The target was a nuclear transport factor 2 family protein from an Actinomycetes bacterium.

Target sequence: MFGVMNADAAARRWIDAWSRSWRELDADLLQPIYTPETVHRSHPFREPGNPIDYARWALAEEEGEPEVWMGEPVVAGDRAAIEWWAVVTENGKEVSLAGTSIVRFGADGRAVEQTDYWGHAEGSIRPFKGWGQTPSGSGPTPAP

Starting nanobody, numbered sequentially rather than by an antibody scheme: EVQLVESGGGLVQAGGSLRLSCVASGIFVEFNRLAWYRQPPGNERDWVATIYLVSTKYADSVKGRFTVSRDNAKNTLYLQMNSLEPEDTATYYCWDDDNKIWGQGTLVTVSS

Predicted structure:
Amino acid sequence: MFGVMNADAAARRWIDAWSRSWRELDADLLQPIYTPETVHRSHPFREPGNPIDYARWALAEEEGEPEVWMGEPVVAGDRAAIEWWAVVTENGKEVSLAGTSIVRFGADGRAVEQTDYWGHAEGSIRPFKGWGQTPSGSGPTPAP
Amino acid sequence: EVQLVESGGGLVQAGGSLRLSCVASGIFVEFNRLAWYRQPPGNERDWVATIYLVSTKYADSVKGRFTVSRDNAKNTLYLQMNSLEPEDTATYYCWDDDNKIWGQGTLVTVSS
Repeated sequence: MFGVMNADAAARRWIDAWSRSWRELDADLLQPIYTPETVHRSHPFREPGNPIDYARWALAEEEGEPEVWMGEPVVAGDRAAIEWWAVVTENGKEVSLAGTSIVRFGADGRAVEQTDYWGHAEGSIRPFKGWGQTPSGSGPTPAP
Repeated sequence: EVQLVESGGGLVQAGGSLRLSCVASGIFVEFNRLAWYRQPPGNERDWVATIYLVSTKYADSVKGRFTVSRDNAKNTLYLQMNSLEPEDTATYYCWDDDNKIWGQGTLVTVSS
């Protein structure tokens, strides 16, 4: 009931917050989508921690204007899988990041658990055609 | 559990070379922001070099002489130190910035 509709809305709030936070290099924009108790693994092989602290750490070395793409969320129950892609500059070198965040939402739509799965490549690699779209191809992808 | 174990320190004459190793467990070196620091006798720990993803950075005092690298298959971080000088004498530590964990250190002594 409310969990299904809430998770889709919660995922889109998460997408909006992260899109802004990353592009503006401002981790404080993430405050509304997390709780003090949120358990976040920024990679499955990393220890859990606070997602806002992680974002401050991760964005601190990024330069200029990061390019960020978010895919259409895939929702099941109170969880969403959200694909993302970024091209960032760190210490004068471009790096491409692409991954998926698995997020479980609480009743109020804030993330209670999150694990990020991602890889990286040297240089500026942008999303391939059709990346992040709904399988039916009906929804427009905001970028590129 | 995250654990970092340094090795490769020792006594070397000025102008010589050493390679330090830091074997990691509980993380994968490919994905973590990893660094070398050094603590000269009677001084505080000083940053030496950092490696993260495709990026490397070095303190001015070691640029051109030291190289940080990693071997993902061995889950090991390296510091290649060339053209060593007496002021490079220190205990060298590896550091995992993701988890805020230090290794136990390895002593490098550079004699004139």

All structures and binding effects described here came from calculation, not experiment.

## Round 1

Two mutations, R to I at position 33 (CDR1) and S to Q at position 55 (CDR2), were together computed to be strongly unfavorable. In the starting nanobody, R33 lay against the target's helical W57, while S55 only grazed target E90 and N91. The variant could not be placed reliably on the target, and neither mutation could be blamed alone. The starting sequence remained the working design.

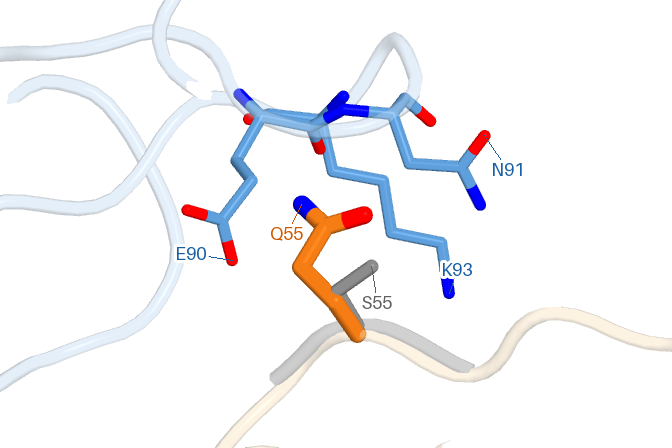
S to Q at position 55 near target E90, N91 and K93, with the variant overlaid on the earlier pose (old side chain gray, new orange, target residues blue). Each close-up shows one of several predicted models, with close polar atoms joined by dashes; a bond that most other predictions lack is treated as absent in the text.

## Round 2

G to V at position 26 was paired with R to I at position 33, both in CDR1. The calculation strongly disfavored the pair, which was dropped. Binder G26 had made only marginal contact with target F45, and again no dependable binding geometry emerged. The mutation shared with round 1 suggested that short, branched isoleucine was a poor substitute for arginine beside target W57, although it was never tested alone.

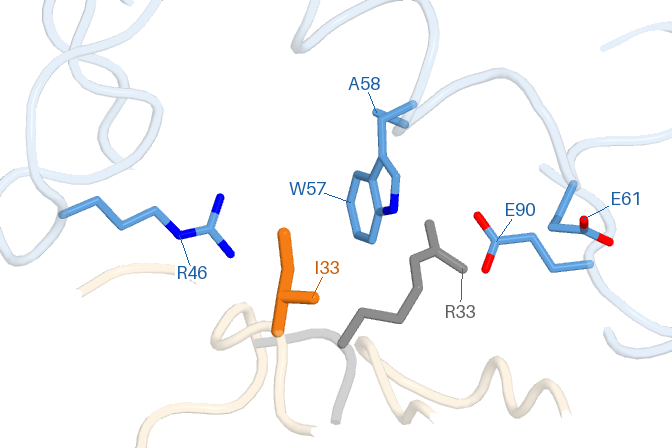
R to I at position 33, with target R46, W57, A58, E61 and E90.

## Round 3

K to F at position 57, in CDR2, was predicted to destabilize the complex and was not kept. The binder's lysine had formed a salt bridge with target E61 and rested against N91. With phenylalanine, the model gave no trustworthy pose. A rigid, nonpolar ring probably suited these polar loop residues less well than a flexible, charged chain.

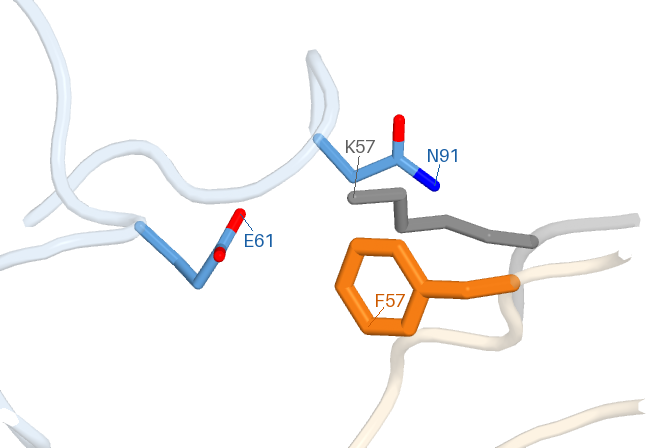
K to F at position 57, beside target E61 and N91.

## Round 4

K to R at the same position 57 was computed to be roughly neutral, so lysine stayed. Arginine preserved the contact with target N91 but not the salt bridge to E61. Loss of that bridge alone therefore seemed insufficient to explain round 3, and a long, positively charged side chain may have mattered more than the exact pairing.

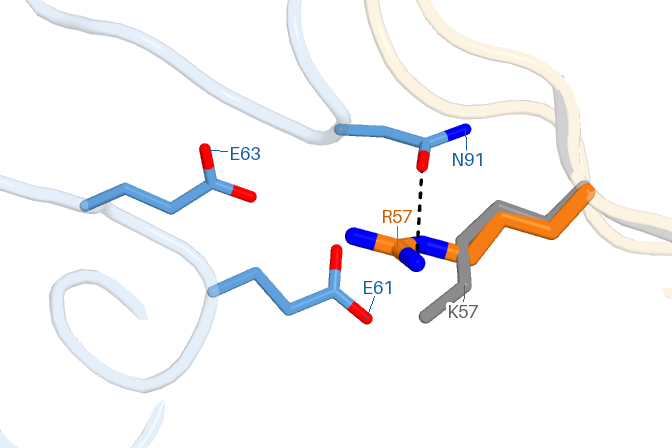
K to R at position 57, with target E61, E63 and N91.

## Round 5

D to Y at position 98, in CDR3, was predicted to stabilize the complex substantially, and the variant became the working design. The aspartate had contacted target R46 and W57 and formed a salt bridge with R46. Tyrosine gave up the bridge, stayed against both residues and added a hydrogen bond to the backbone of target E47. A broad ring with a polar tip plausibly served this site better than a small charge, since it could both cover surface and reach the loop backbone.

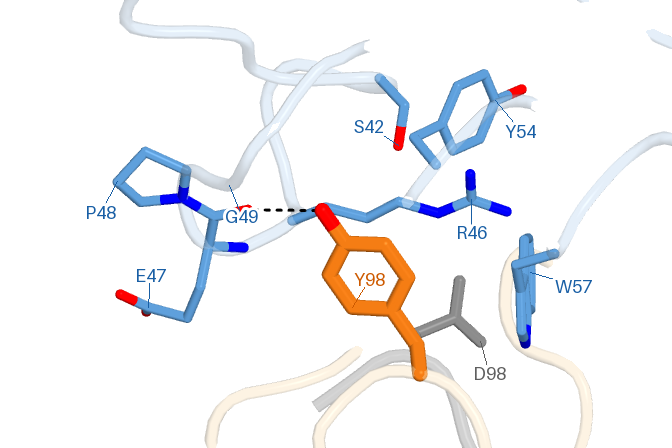
D to Y at position 98, with target residues including R46, E47, Y54 and W57.

## Round 6

The CDR1 mutations F to Q at position 31 and R to W at position 33 were jointly expected to hurt binding severely and were discarded. Binder F31 had nestled against target H43 and W118, with its backbone hydrogen-bonded to R46. Binder R33, besides touching W57, formed a salt bridge with target E90 in the working design. The variant had no well-defined placement. Putting a polar amide against aromatic rings, replacing the charge with a bulky indole, or both could have been responsible.

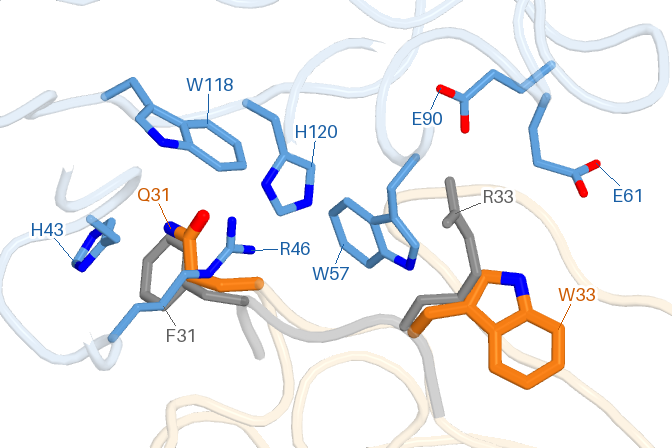
F to Q at position 31 and R to W at position 33, with target residues including H43, R46, W57, E90 and W118.

## Round 7

V to I at position 29, in CDR1, made essentially no computed difference and was not adopted. Neither side chain made persistent contact with the target, so the extra carbon presumably had little to act on.

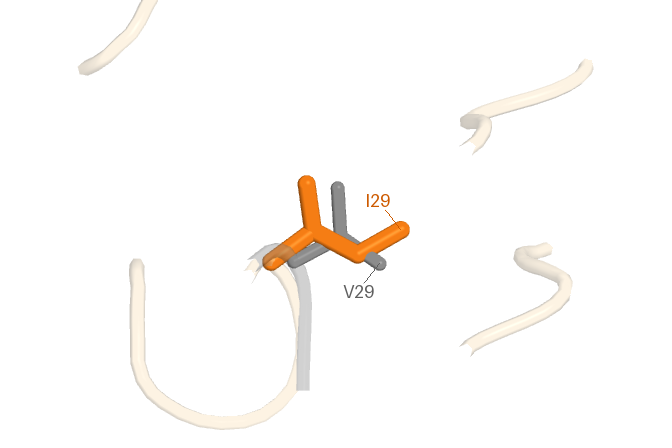
V to I at position 29, with no target residue near enough to be drawn.

## Round 8

The calculation disfavored L to F at position 53, in CDR2, and leucine was retained. Leucine had sat against W118 and H120 on a target strand. Phenylalanine kept these contacts and extended to V95 and L97, while binder E30 gained contact with H120. However, binder R33 lost its salt bridge to target E90, and binder Y52 lost a hydrogen bond to target R46. The larger ring may have gained its contacts at the expense of the neighboring fit.

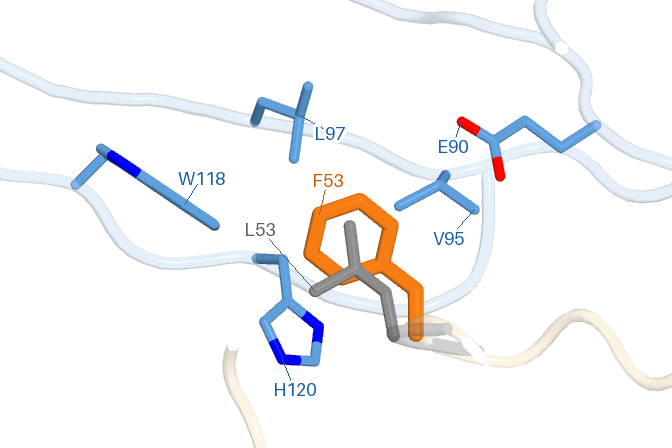
L to F at position 53, with target E90, V95, L97, W118 and H120.

## Round 9

L to W at position 53 was computed to be unfavorable and was set aside. The indole reached beyond target W118 and H120 to E90, V95 and L97, but the salt bridge between binder R33 and target E90 disappeared again. This supported the inference that extra bulk here disturbed the surrounding interface.

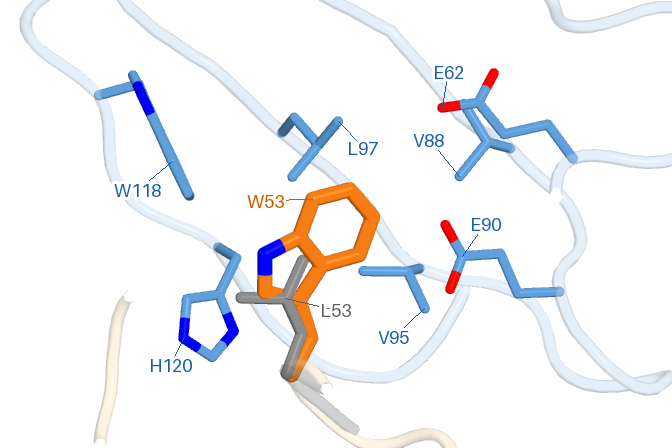
L to W at position 53, with target residues including E90, V95, L97, W118 and H120.

## Round 10

F to Y at position 28, in CDR1, was expected neither to help nor to hurt appreciably, and the working design was unchanged. Both rings leaned on F45 in a target loop, and the added hydroxyl found no hydrogen-bonding partner on the target.

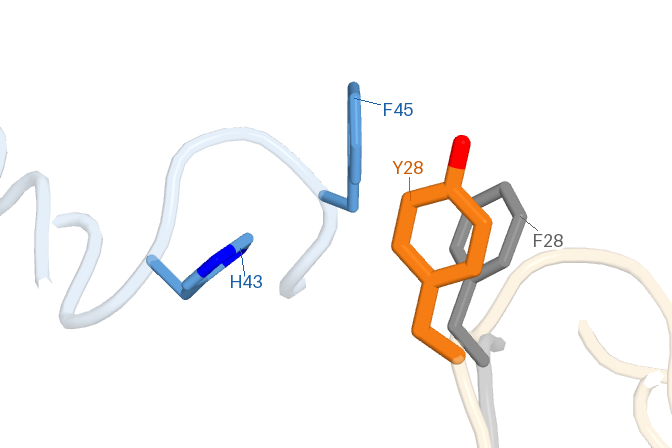
F to Y at position 28, near target H43 and F45.

## Round 11

K to M at position 100, in CDR3, was predicted to destabilize the complex and was rejected. The lysine had only brushed target W57, and the uncharged methionine made no lasting target contact. So small a change in contacts did not explain the outcome.

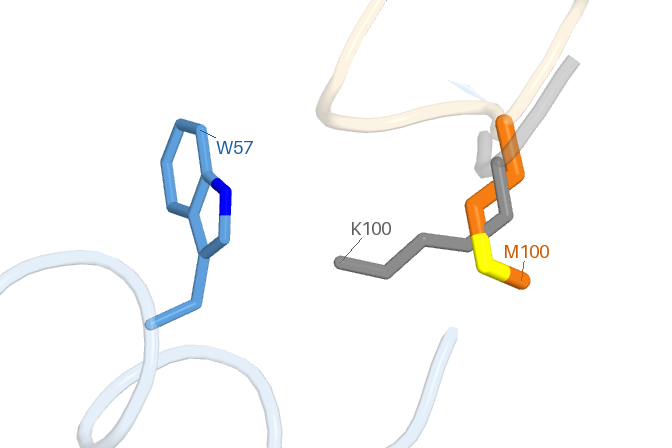
K to M at position 100, near target W57.

## Round 12

D to L at position 97, in CDR3, was disfavored by the calculation and was not carried forward. The aspartate had hydrogen-bonded to target W57 through both side chain and backbone, whereas leucine no longer engaged the target. Binder Y52 also lost contact with W57, and binder Y98 lost its bond to the E47 backbone. New interactions, a salt bridge from binder R33 to target E61 and contacts from binder Y98 and N99 to target Y54 and E47 respectively, apparently did not compensate. The aspartate's hydrogen bonds probably helped hold CDR3 in position.

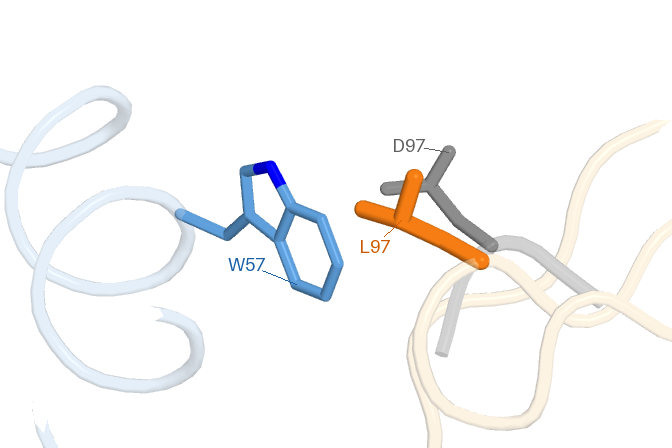
D to L at position 97, beside target W57.

## Round 13

In CDR2, L to Y at position 53 was combined with T to I at position 56. The pair was expected to hurt binding and was dropped. Like tryptophan, tyrosine added target E90, V95 and L97 to the contacts with W118 and H120, and binder R33 again lost its bridge to E90. Isoleucine preserved the threonine's backbone hydrogen bond to target N91. The resemblance to rounds 8 and 9 pointed toward position 53, though a contribution from position 56 could not be excluded.

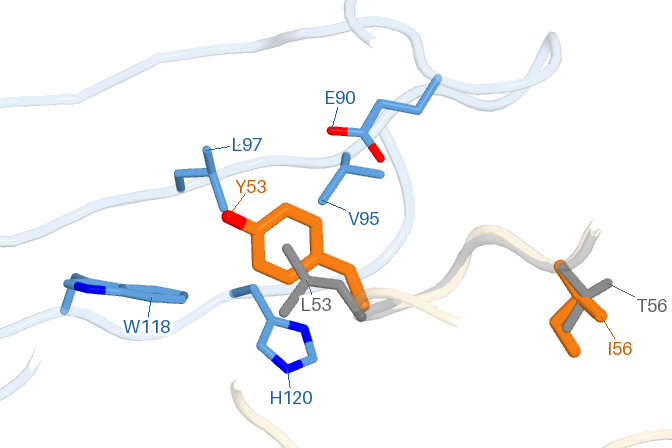
L to Y at position 53 and T to I at position 56, with target E90, V95, L97, W118 and H120.

## Round 14

K to P at position 100 was computed to be unfavorable, and lysine again stayed. Its glancing contact with target W57 vanished, which was too little to account for the result. Since both methionine and proline removed a positive charge, that charge may have mattered indirectly, and proline could also have constrained the loop.

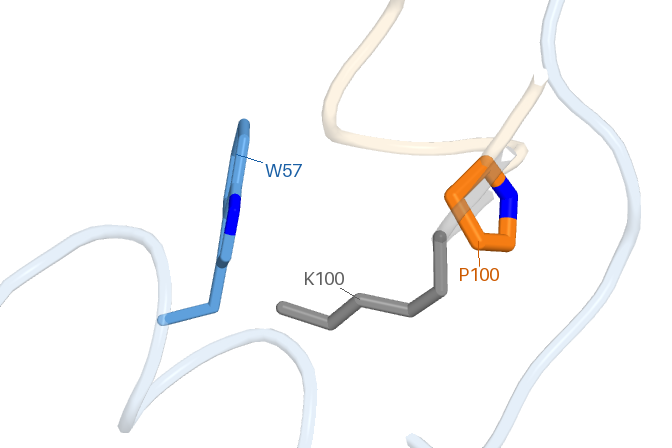
K to P at position 100, near target W57.

## Round 15

The calculation favored F to V at position 28, and this variant became the working design. Valine contacted target F45 just as phenylalanine had, so the contacts did not reveal the source of the gain. Taken with round 10, the result suggested that an aromatic ring was unnecessary and that a compact hydrophobic group fitted more easily.

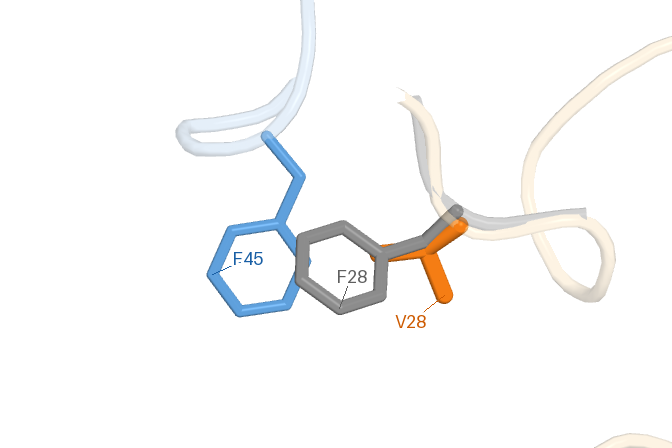
F to V at position 28, against target F45.

## Round 16

V to W at position 54, in CDR2, left the predicted stability of the complex about the same and was not adopted. Valine had contacted target V95 and E122. Tryptophan also covered H120 and A121 and hydrogen-bonded to H120, and binder E30 came into contact with H120 as well. The site appeared to have room for a large residue, but the added contacts brought no clear computed benefit.

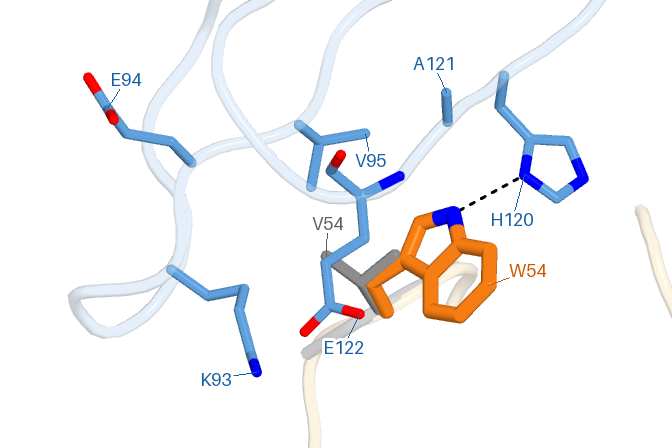
V to W at position 54, with target residues including V95, H120, A121 and E122.

## Round 17

R to T at position 33 (CDR1) together with Y to V at position 52 (CDR2) was predicted to destabilize the complex markedly and was rejected. Threonine still touched target W57 but could not replace the arginine's salt bridge to E90. Valine lost the tyrosine's contact with W57 and its hydrogen bond to target R46, and merely skimmed E90. Binder N32 gained a hydrogen bond to R46. Shortening both side chains probably left the area around W57 poorly filled, but their effects were not separated.

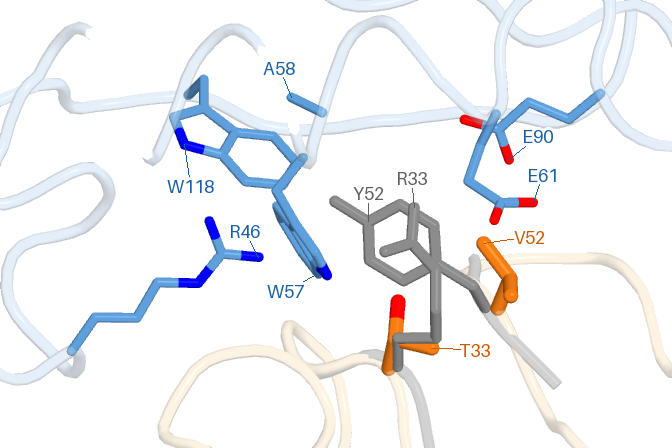
R to T at position 33 and Y to V at position 52, with target residues including R46, W57 and E90.

## Round 18

F to I at position 31 and N to S at position 32, both in CDR1, were together computed to be favorable and were kept. Isoleucine retained the contacts with target H43 and W118 and the backbone hydrogen bond to R46, but not the contact phenylalanine had been making with H120. Asparagine had lightly touched target R46, whereas serine made no consistent target contact. Binder R33 gained a hydrogen bond to the W57 backbone, and binder Y98 lost contact with R46. The smaller side chains may have let CDR1 settle more comfortably, although neither could be credited individually.

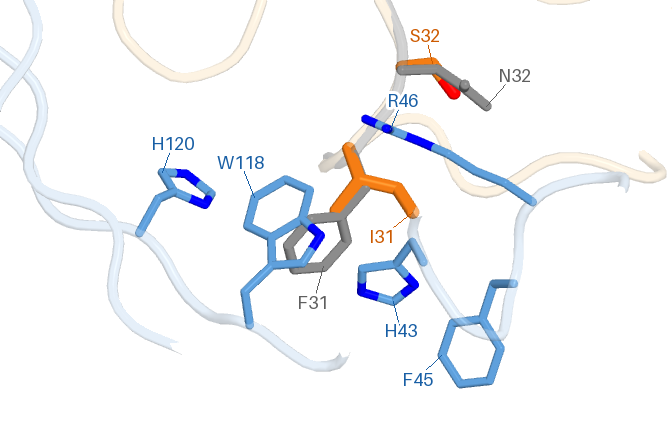
F to I at position 31 and N to S at position 32, with target H43, F45, R46, W118 and H120.

## Final design

The best design carried V28, I31, S32 and Y98, from rounds 5, 15 and 18. It was strongly favored over the starting nanobody by the calculation, and its interface was modelled with confidence.

Final sequence: EVQLVESGGGLVQAGGSLRLSCVASGIVVEISRLAWYRQPPGNERDWVATIYLVSTKYADSVKGRFTVSRDNAKNTLYLQMNSLEPEDTATYYCWDDYNKIWGQGTLVTVSS

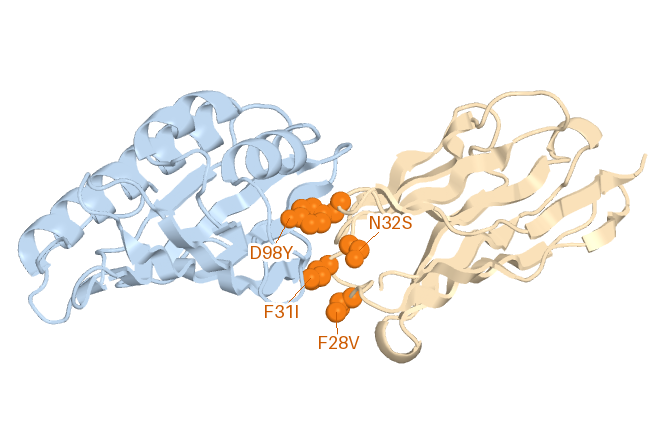
The final complex, with the target pale blue, the binder pale orange and side chains that differ from the start as orange spheres.

## What the predictions favored

The modelled interface centered on target W57, surrounded by binder R33, Y52, D97 and Y98. Here the predictions favored side chains able to hydrogen-bond: tyrosine at 98 reaching the target's E47 backbone, aspartate at 97 bonding to W57, and probably arginine at 33 and tyrosine at 52, which were only ever changed in combinations.

Against the target's other aromatic residues, compact hydrophobic side chains were preferred: valine at 28 on F45, leucine at 53 on W118 and H120, and isoleucine at 31, introduced with serine at 32, on H43 and W118. Valine sufficed at 54. Near target E61 and N91, binder position 57 accepted lysine or arginine, while S55 and T56 supplied hydrogen bonds to target E90 and N91.

The predictions argued against aromatic residues at binder position 53, phenylalanine at 57, leucine at 97 and replacing K100 with methionine or proline, and every variant lacking R33 was strongly disfavored. Larger side chains and additional contacts were not in themselves predicted to improve binding.